# A nanobody against a polyketide cyclase, mutation by mutation

The surface of the polyketide cyclase covered by this nanobody combined several β-strands, a helix and the loops around them. It offered hydrophobic side chains, a few acidic ones and stretches of exposed backbone. All structures and outcomes below were computed, and none was tested in the laboratory.

Target sequence: MMVQRAKTLSISIGCPPAQVCEFVNNPANLPQWAKGLCKSARPAGDHWLLDTPSGELFLRFVPPNPFGVLDHFVGAPGGEVYVPMRVIANGEGSELLFTLFQSPTLPDAAFAADEKLVAQDLLSLKALLEAAR

Starting nanobody: QVQLQESGGGLVQAGGSLRVSCAASGRISSRYTMAWFRQAPGKEREFLAAMDGDGITNYGDSVRGRFTISRDYAKNSVDLQLDGLRPEDTAVYYCAAWKNIGYSSLALLLAYWGQGTQVTVSS

Folding the sequences together gives this model.
């Protein structure tokens, strides 16, 4: 049994949790904020297809829920990666949590690069949501 | 597309040296990380060394100081110099290439892999 190295990033967003969840739960919005991940996203039955610089990935969220759970899975035919995200109340706004896991075969430098890119994506998401208020 | 082919494996005595090479088809973009892994029978694939698009290198702890990754631009290849070899270094050595996507360990989902080259270190 193995526990992967993990890092949880957080960011405060000046929007209520329901508003954050509504935006993030719609994968069509991913190209607006997760710019390193994909150029476009389109529905494909019970999942979505992401056009990425390295090829096509599929994406599926857990069912919409009232608990701020934004977990999703991103994959290709050979496997998938679990991406947990949570929104919790922070006063009248939100705290958004994003956890990265390091695959056993992923080098430390690549994991650090992923962390940096996710931090940038979270800042973009914050800016988009706060501008739309 | 990127196609990768390893070469240079073989049988070597403990304490010896060997150089493995990874030739890439077409031009290797500056956005690609080139890396070496190995897998011994019954073990998980182990990271050895990587060189990112900026030329920055990173090494696995078990091989730090003994293995050296380098790029040969004339041959369009990425080489791994294996020094101070031990019987536990016996494995199939794999070349890999990927672009960093971010988000999480997604880059490896779309990585290109070579077929591998056998390195056998006798005691």
């Amino acid at each position: 049994m193995m526990v992967q190295r993990a890092k949880t990033l957080s960011i405060s967003i000046g929007c209520p949790p329901a508003q954050v969840c509504e935006f993030v739960n719609n994968p069509a919005n991913l190209p607006q904020w997760a710019k390193g991940l994909c150029k476009s996203a389109r529905p494909a039955g019970d999942h979505w297809l992401l056009d990425t610089p390295s090829g096509e990935l599929f994406l599926r969220f857990v069912p919409p829920n009232p608990f701020g759970v934004l977990d999703h899975f991103v994959g290709a035919p050979g496997g998938e990666v679990y991406v947990p995200m949570r929104v919790i109340a922070n006063g009248e706004g939100s705290e958004l949590l994003f956890t990265l896991f390091q695959s056993p075969t992923l080098p430390d430098a690549a994991f650090a690069a992923d962390e940096k890119l996710v931090a940038q994506d979270l800042l973009s998401l914050k800016a988009l949501l706060e501008a739309a208020r | 597309q990127v196609q990768l082919q390893e070469s240079g494996g073989g049988l070597v005595q403990a304490g010896g040296s060997l150089r493995v090479s990874c030739a890439a088809s077409g031009r290797i973009s500056s956005r690609y990380t080139m890396a070496w892994f190995r897998q011994a029978p019954g073990k998980e694939r182990e990271f050895l060394a990587a060189m990112d698009g900026d030329g920055i290198t990173n090494y696995g702890d078990s091989v730090r100081g003994r293995f050296t990754i380098s790029r040969d631009y004339a041959k369009n290849s990425v080489d791994l110099q294996l020094d101070g070899l031990r019987p536990e270094d016996t494995a199939v050595y794999y070349c890999a290439a990927w672009k960093n996507i971010g988000y999480s360990s997604l880059a490896l989902l779309l990585a290109y892999w070579g077929q591998g080259t056998q390195v056998t270190v006798s005691s």

Residues are numbered sequentially along each chain, without an antibody numbering scheme. The nanobody's third binding loop, CDR3, initially made most of the contacts, while its framework residues Phe37 and Phe47 rested on target Thr105 and Pro107. Each trial mutated the binder and was compared with the baseline, the best design so far.

## Trial 1: Gly102→Arg and Tyr103→Val

This CDR3 pair ranked about level with the baseline and was not kept. Binder Tyr103 had lain in a hydrophobic pocket that included target Leu37, Val83 and Phe98, whereas valine made only glancing contacts. In a shifted pose, binder Arg102 reached target Leu37 and Phe98 and formed a salt bridge with Asp121, perhaps compensating for the lost ring.

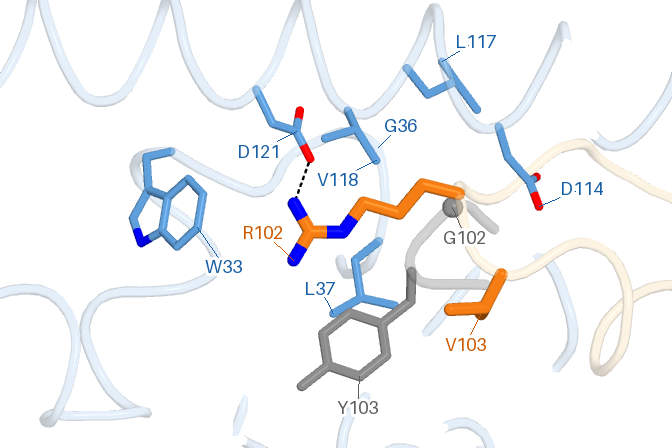
Gly102→Arg and Tyr103→Val near target Leu37, Asp114 and Asp121, with the old binder laid onto the new pose, old side chains in gray, new ones in orange and target residues in blue. Only one of the repeated predictions is pictured each time, with dashes for its possible hydrogen bonds; some don't hold up in repeat predictions, and the text doesn't count them.

## Trial 2: Asn100→Ile

Predicted affinity was essentially unchanged by this CDR3 mutation, so the baseline stayed. Asparagine had hydrogen-bonded to Asp114 on the target helix, while isoleucine leaned against Ala110, Ala113 and Leu117 of the same helix. The polar and nonpolar contacts seemed to be of similar value.

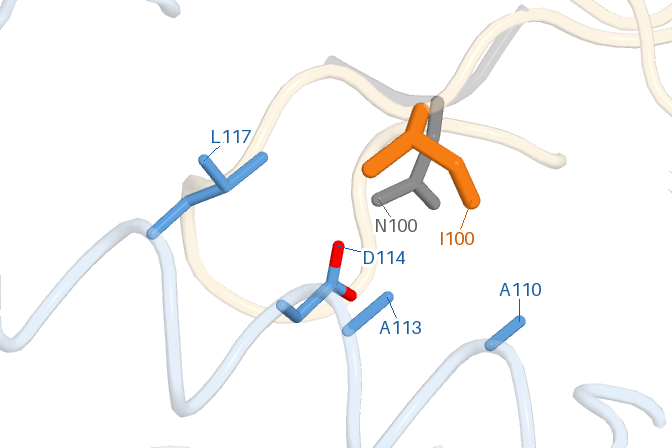
Asn100→Ile beside target Ala110, Ala113, Asp114 and Leu117.

## Trial 3: Leu108→Phe

Phenylalanine at this CDR3 position performed much like leucine in silico and was not adopted. Leucine had touched target Thr105 and Leu106, but the ring kept only Thr105. The pose shifted, exchanging contacts elsewhere for no apparent net benefit.

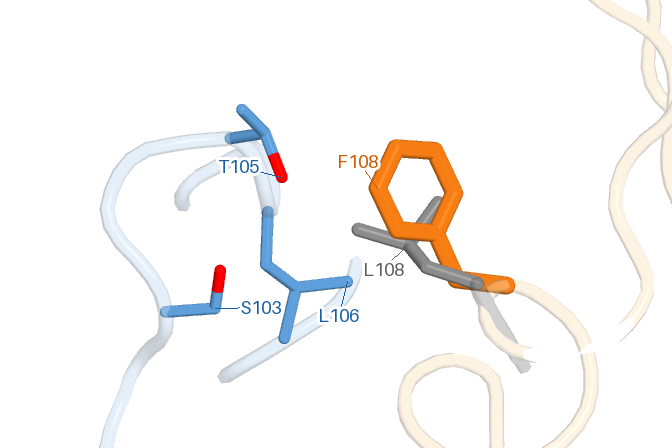
Leu108→Phe beside target Ser103, Thr105 and Leu106.

## Trial 4: Gly102→Tyr and Leu106→Met

Predicted affinity fell sharply with these CDR3 mutations, and both were discarded. Binder Gly102 had made a backbone hydrogen bond to target Asp114, and binder Leu106 had rested on target Val74 and Val81. The mutant could not be placed reliably, so contacts could not explain the drop. Bulk at position 102 was an insufficient explanation, since arginine had been accommodated there alongside Val103.

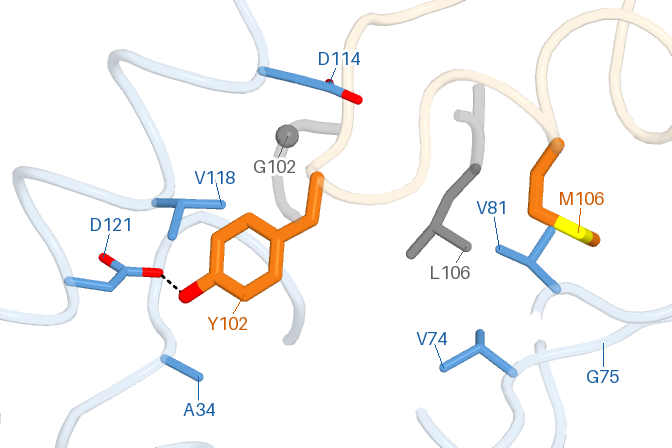
Gly102→Tyr and Leu106→Met with target Val74, Val81 and Asp114.

## Trial 5: Asn58→Glu

This mutation in the second binding loop, CDR2, ranked higher and became the baseline. Asparagine had only grazed target Ala109. The longer glutamate lay against target Pro107 and Asp108 and hydrogen-bonded to the backbone of Asp108 and Ala109.

Those last two residues begin the target helix. Backbone NH groups at the start of a helix lack partners within it and suit a carboxylate, which probably outweighed repulsion from target Asp108.

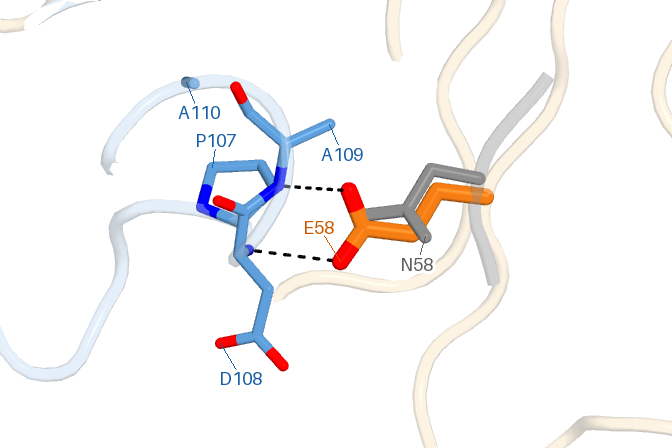
Asn58→Glu beside target Pro107, Asp108, Ala109 and Ala110.

## Trial 6: Tyr103→Phe and Leu108→Tyr

The pair underperformed the baseline in silico and was dropped. As the pose shifted, binder Phe103 kept target Leu37 but exchanged His72, Val74, Val83 and Phe98 for Gly36 and the helix. Binder Tyr108 hydrogen-bonded to target Thr105 but lost Leu106, and binder Asn100 lost contacts along the helix. The cost could not be assigned to either mutation.

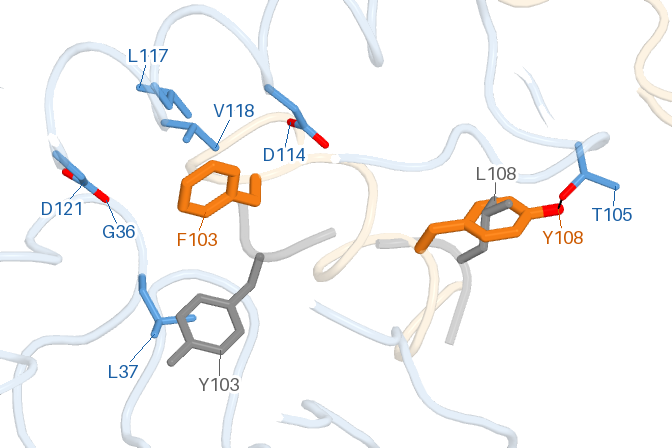
Tyr103→Phe and Leu108→Tyr near target Leu37, Thr105 and Asp114, with the old binder laid onto the new pose.

## Trial 7: Asn100→Leu and Leu109→Gln

These CDR3 mutations ranked far lower, leaving the baseline in place. Binder Leu100 kept contact with target Ala113 but could not make asparagine's hydrogen bonds to Asp114 and the Ala110 backbone. Binder Gln109 only skimmed target Gly79 and Val81, where leucine had packed. Since isoleucine had been tolerated at position 100, the polar glutamine was the likelier cause, though it was not tested alone.

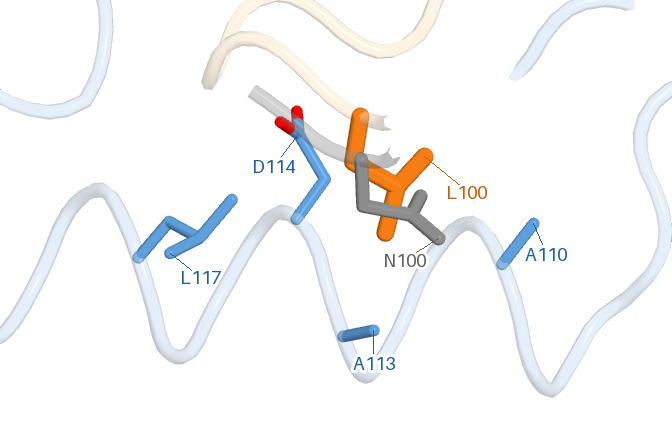
Asn100→Leu beside target Ala110, Ala113, Asp114 and Leu117.

## Trial 8: Leu109→Val and Leu110→Gly

Predicted affinity decreased when both CDR3 leucines were shortened, and neither change was kept. Binder Val109 still reached target Val81, with Gly75 replacing Gly79. Binder Gly110 gave up leucine's packing against target Ser54 and Leu57, and binder Asn100 lost its bond to target Asp114. Reduced hydrophobic coverage of the strands plausibly contributed.

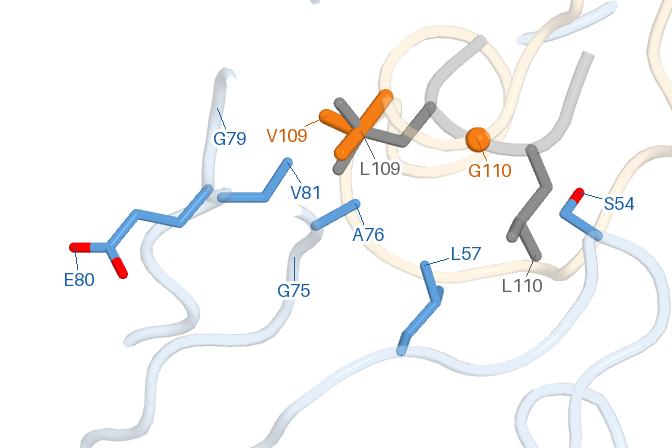
Leu109→Val and Leu110→Gly near target Ser54, Leu57, Gly75 and Val81.

## Trial 9: Glu58→Pro

Proline ranked lower, so glutamate stayed. The ring touched target Ala109 but lost the packing on Pro107 and Asp108, and it could not hydrogen-bond to the start of the helix. This supported the idea that those bonds mattered, although proline may also have strained CDR2.

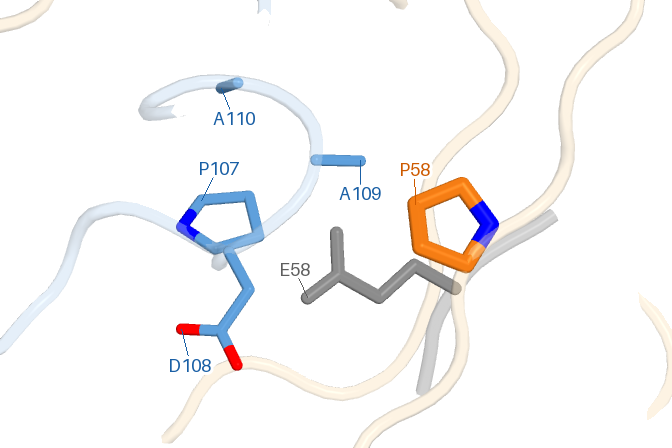
Glu58→Pro beside target Pro107, Asp108 and Ala109.

## Trial 10: Tyr103→Gln

Glutamine left predicted affinity about the same and was not carried forward. It gave up tyrosine's pocket contacts and lay against target Asp114 and Leu117. In the shifted pose, binder Ser104 and Ser105 gained hydrogen bonds to target Asp114, which may have offset the loss.

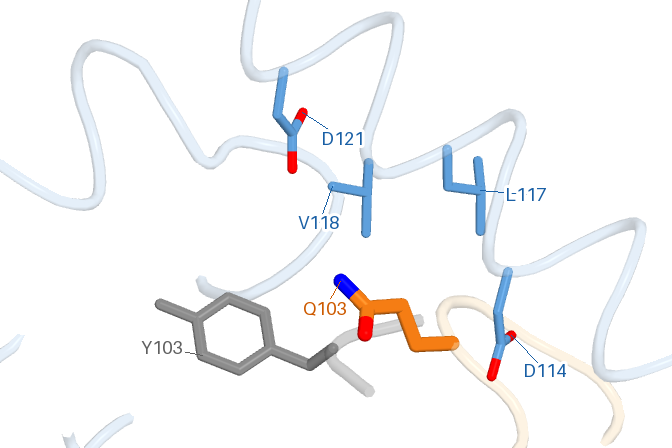
Tyr103→Gln near target Asp114, Leu117 and Val118, with the old binder laid onto the new pose.

## Trial 11: Tyr103→Ser

With serine, predicted affinity was lower, and the baseline was retained. This short side chain lost the pocket contacts too, but unlike glutamine it scarcely reached target Asp114 and Leu117. Replacing the ring seemed tolerable only when other packing took its place.

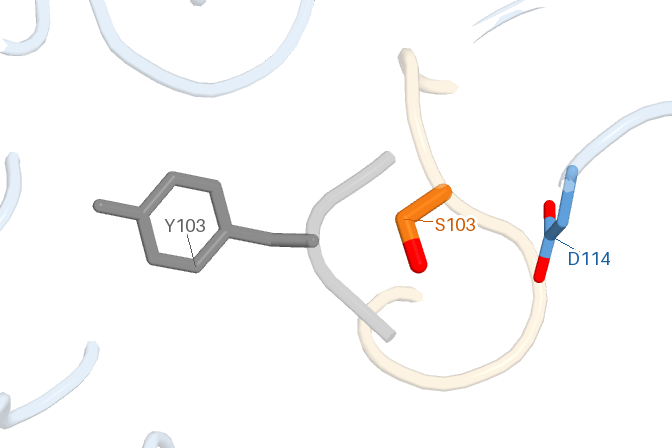
Tyr103→Ser near target Asp114, with the old binder laid onto the new pose.

## Trial 12: Leu108→Gly and Leu109→Val

This combination greatly underperformed in silico and was set aside. Binder Leu108 had covered target Thr105 and Leu106, and binder Leu109 had covered target Gly79 and Val81. No trustworthy pose emerged for comparison. Lost hydrophobic surface and a more flexible CDR3 were both possible causes.

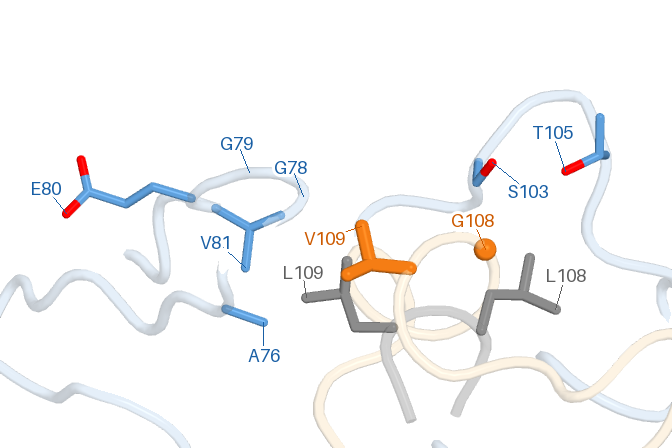
Leu108→Gly and Leu109→Val with target Gly79, Val81 and Thr105.

## Trial 13: Tyr103→Trp and Ser104→Arg

Predicted affinity increased, and both CDR3 mutations joined Glu58 in the baseline. In a shifted pose, binder Trp103 retained target Leu37, Val83 and Phe98, added Leu100 and Val118, and hydrogen-bonded to Asp114 and the Gly36 backbone.

Binder Ser104 had made only marginal contacts. Arginine lay along target Ala110 and Ala113, where binder Asn100 lost its hold, and bonded to target Asp114 through its backbone. The pair appeared to engage pocket and helix together, but neither mutation was made alone.

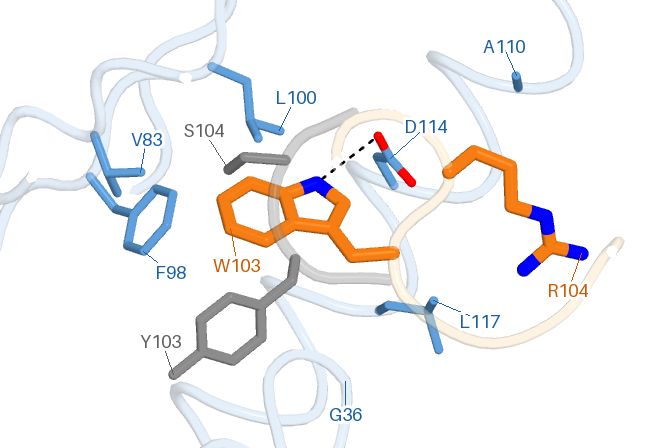
Tyr103→Trp and Ser104→Arg near target Gly36, Phe98, Ala110 and Asp114, with the old binder laid onto the new pose.

## Trial 14: Trp103→Arg

Arginine ranked about the same, so tryptophan remained. It kept the backbone bond to target Gly36 and contacts with Asp114 and Val118, while losing Leu37, Val83, Phe98 and Leu100. With binder Arg104 present, filling the pocket with a ring seemed dispensable.

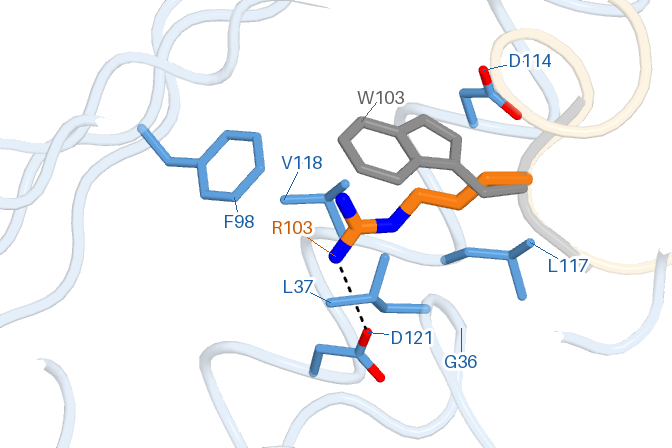
Trp103→Arg near target Gly36, Phe98, Asp114 and Val118.

## Trial 15: Ile101→Glu

This CDR3 mutant outperformed the baseline in silico and replaced it. Both isoleucine and glutamate rested on target Pro53, so the direct contacts did not explain the gain. Nearby, binder Lys99 gained a hydrogen bond to the backbone of target Pro53. Binder Trp103 also exchanged target Leu100 and Asp114 for packing on Gly36 and Leu117, suggesting that the loop's adjustment may have contributed.

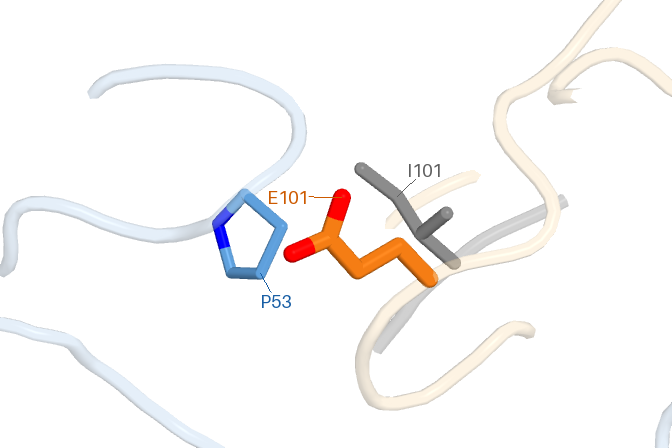
Ile101→Glu beside target Pro53.

## The resulting design

The best design carried Asn58→Glu, Ile101→Glu, Tyr103→Trp and Ser104→Arg. It ranked far higher than the starting nanobody, and its interface was predicted with confidence.

Final nanobody: QVQLQESGGGLVQAGGSLRVSCAASGRISSRYTMAWFRQAPGKEREFLAAMDGDGITEYGDSVRGRFTISRDYAKNSVDLQLDGLRPEDTAVYYCAAWKNEGWRSLALLLAYWGQGTQVTVSS

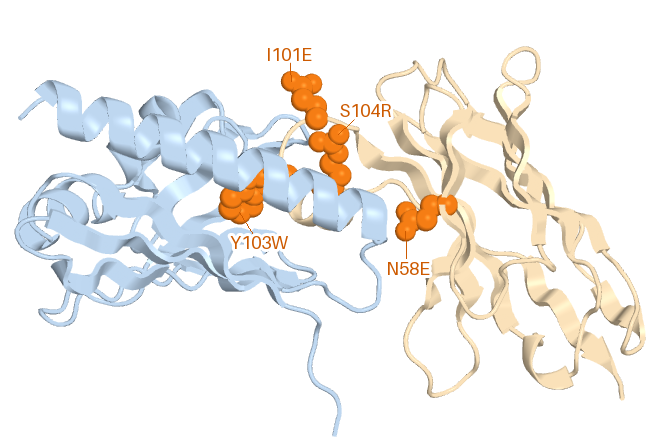
The final complex, with the target in pale blue, the binder in pale orange and side chains that differ from the start as orange spheres.

## What this target wants from a binder

The predictions favored glutamate at binder position 58, facing the backbone at the start of the target helix, and at position 101, beside target Pro53. They also favored binder Trp103 together with Arg104, spanning the hydrophobic pocket and the helix, with binder residues 104 and 105 hydrogen-bonding to target Asp114. Position 103 tolerated long polar side chains as well as tyrosine and tryptophan.

The preferred design kept binder Phe37, Phe47, Trp98 and Leu108 against the target loop from Thr105 to Pro107, and binder Leu106, Leu109 and Leu110 over the strands. The predictions argued against proline at binder position 58, serine at 103, Tyr102 with Met106, and Phe103 with Tyr108. They also disfavored making binder leucines 108 to 110 smaller or polar, although that evidence came entirely from paired mutations.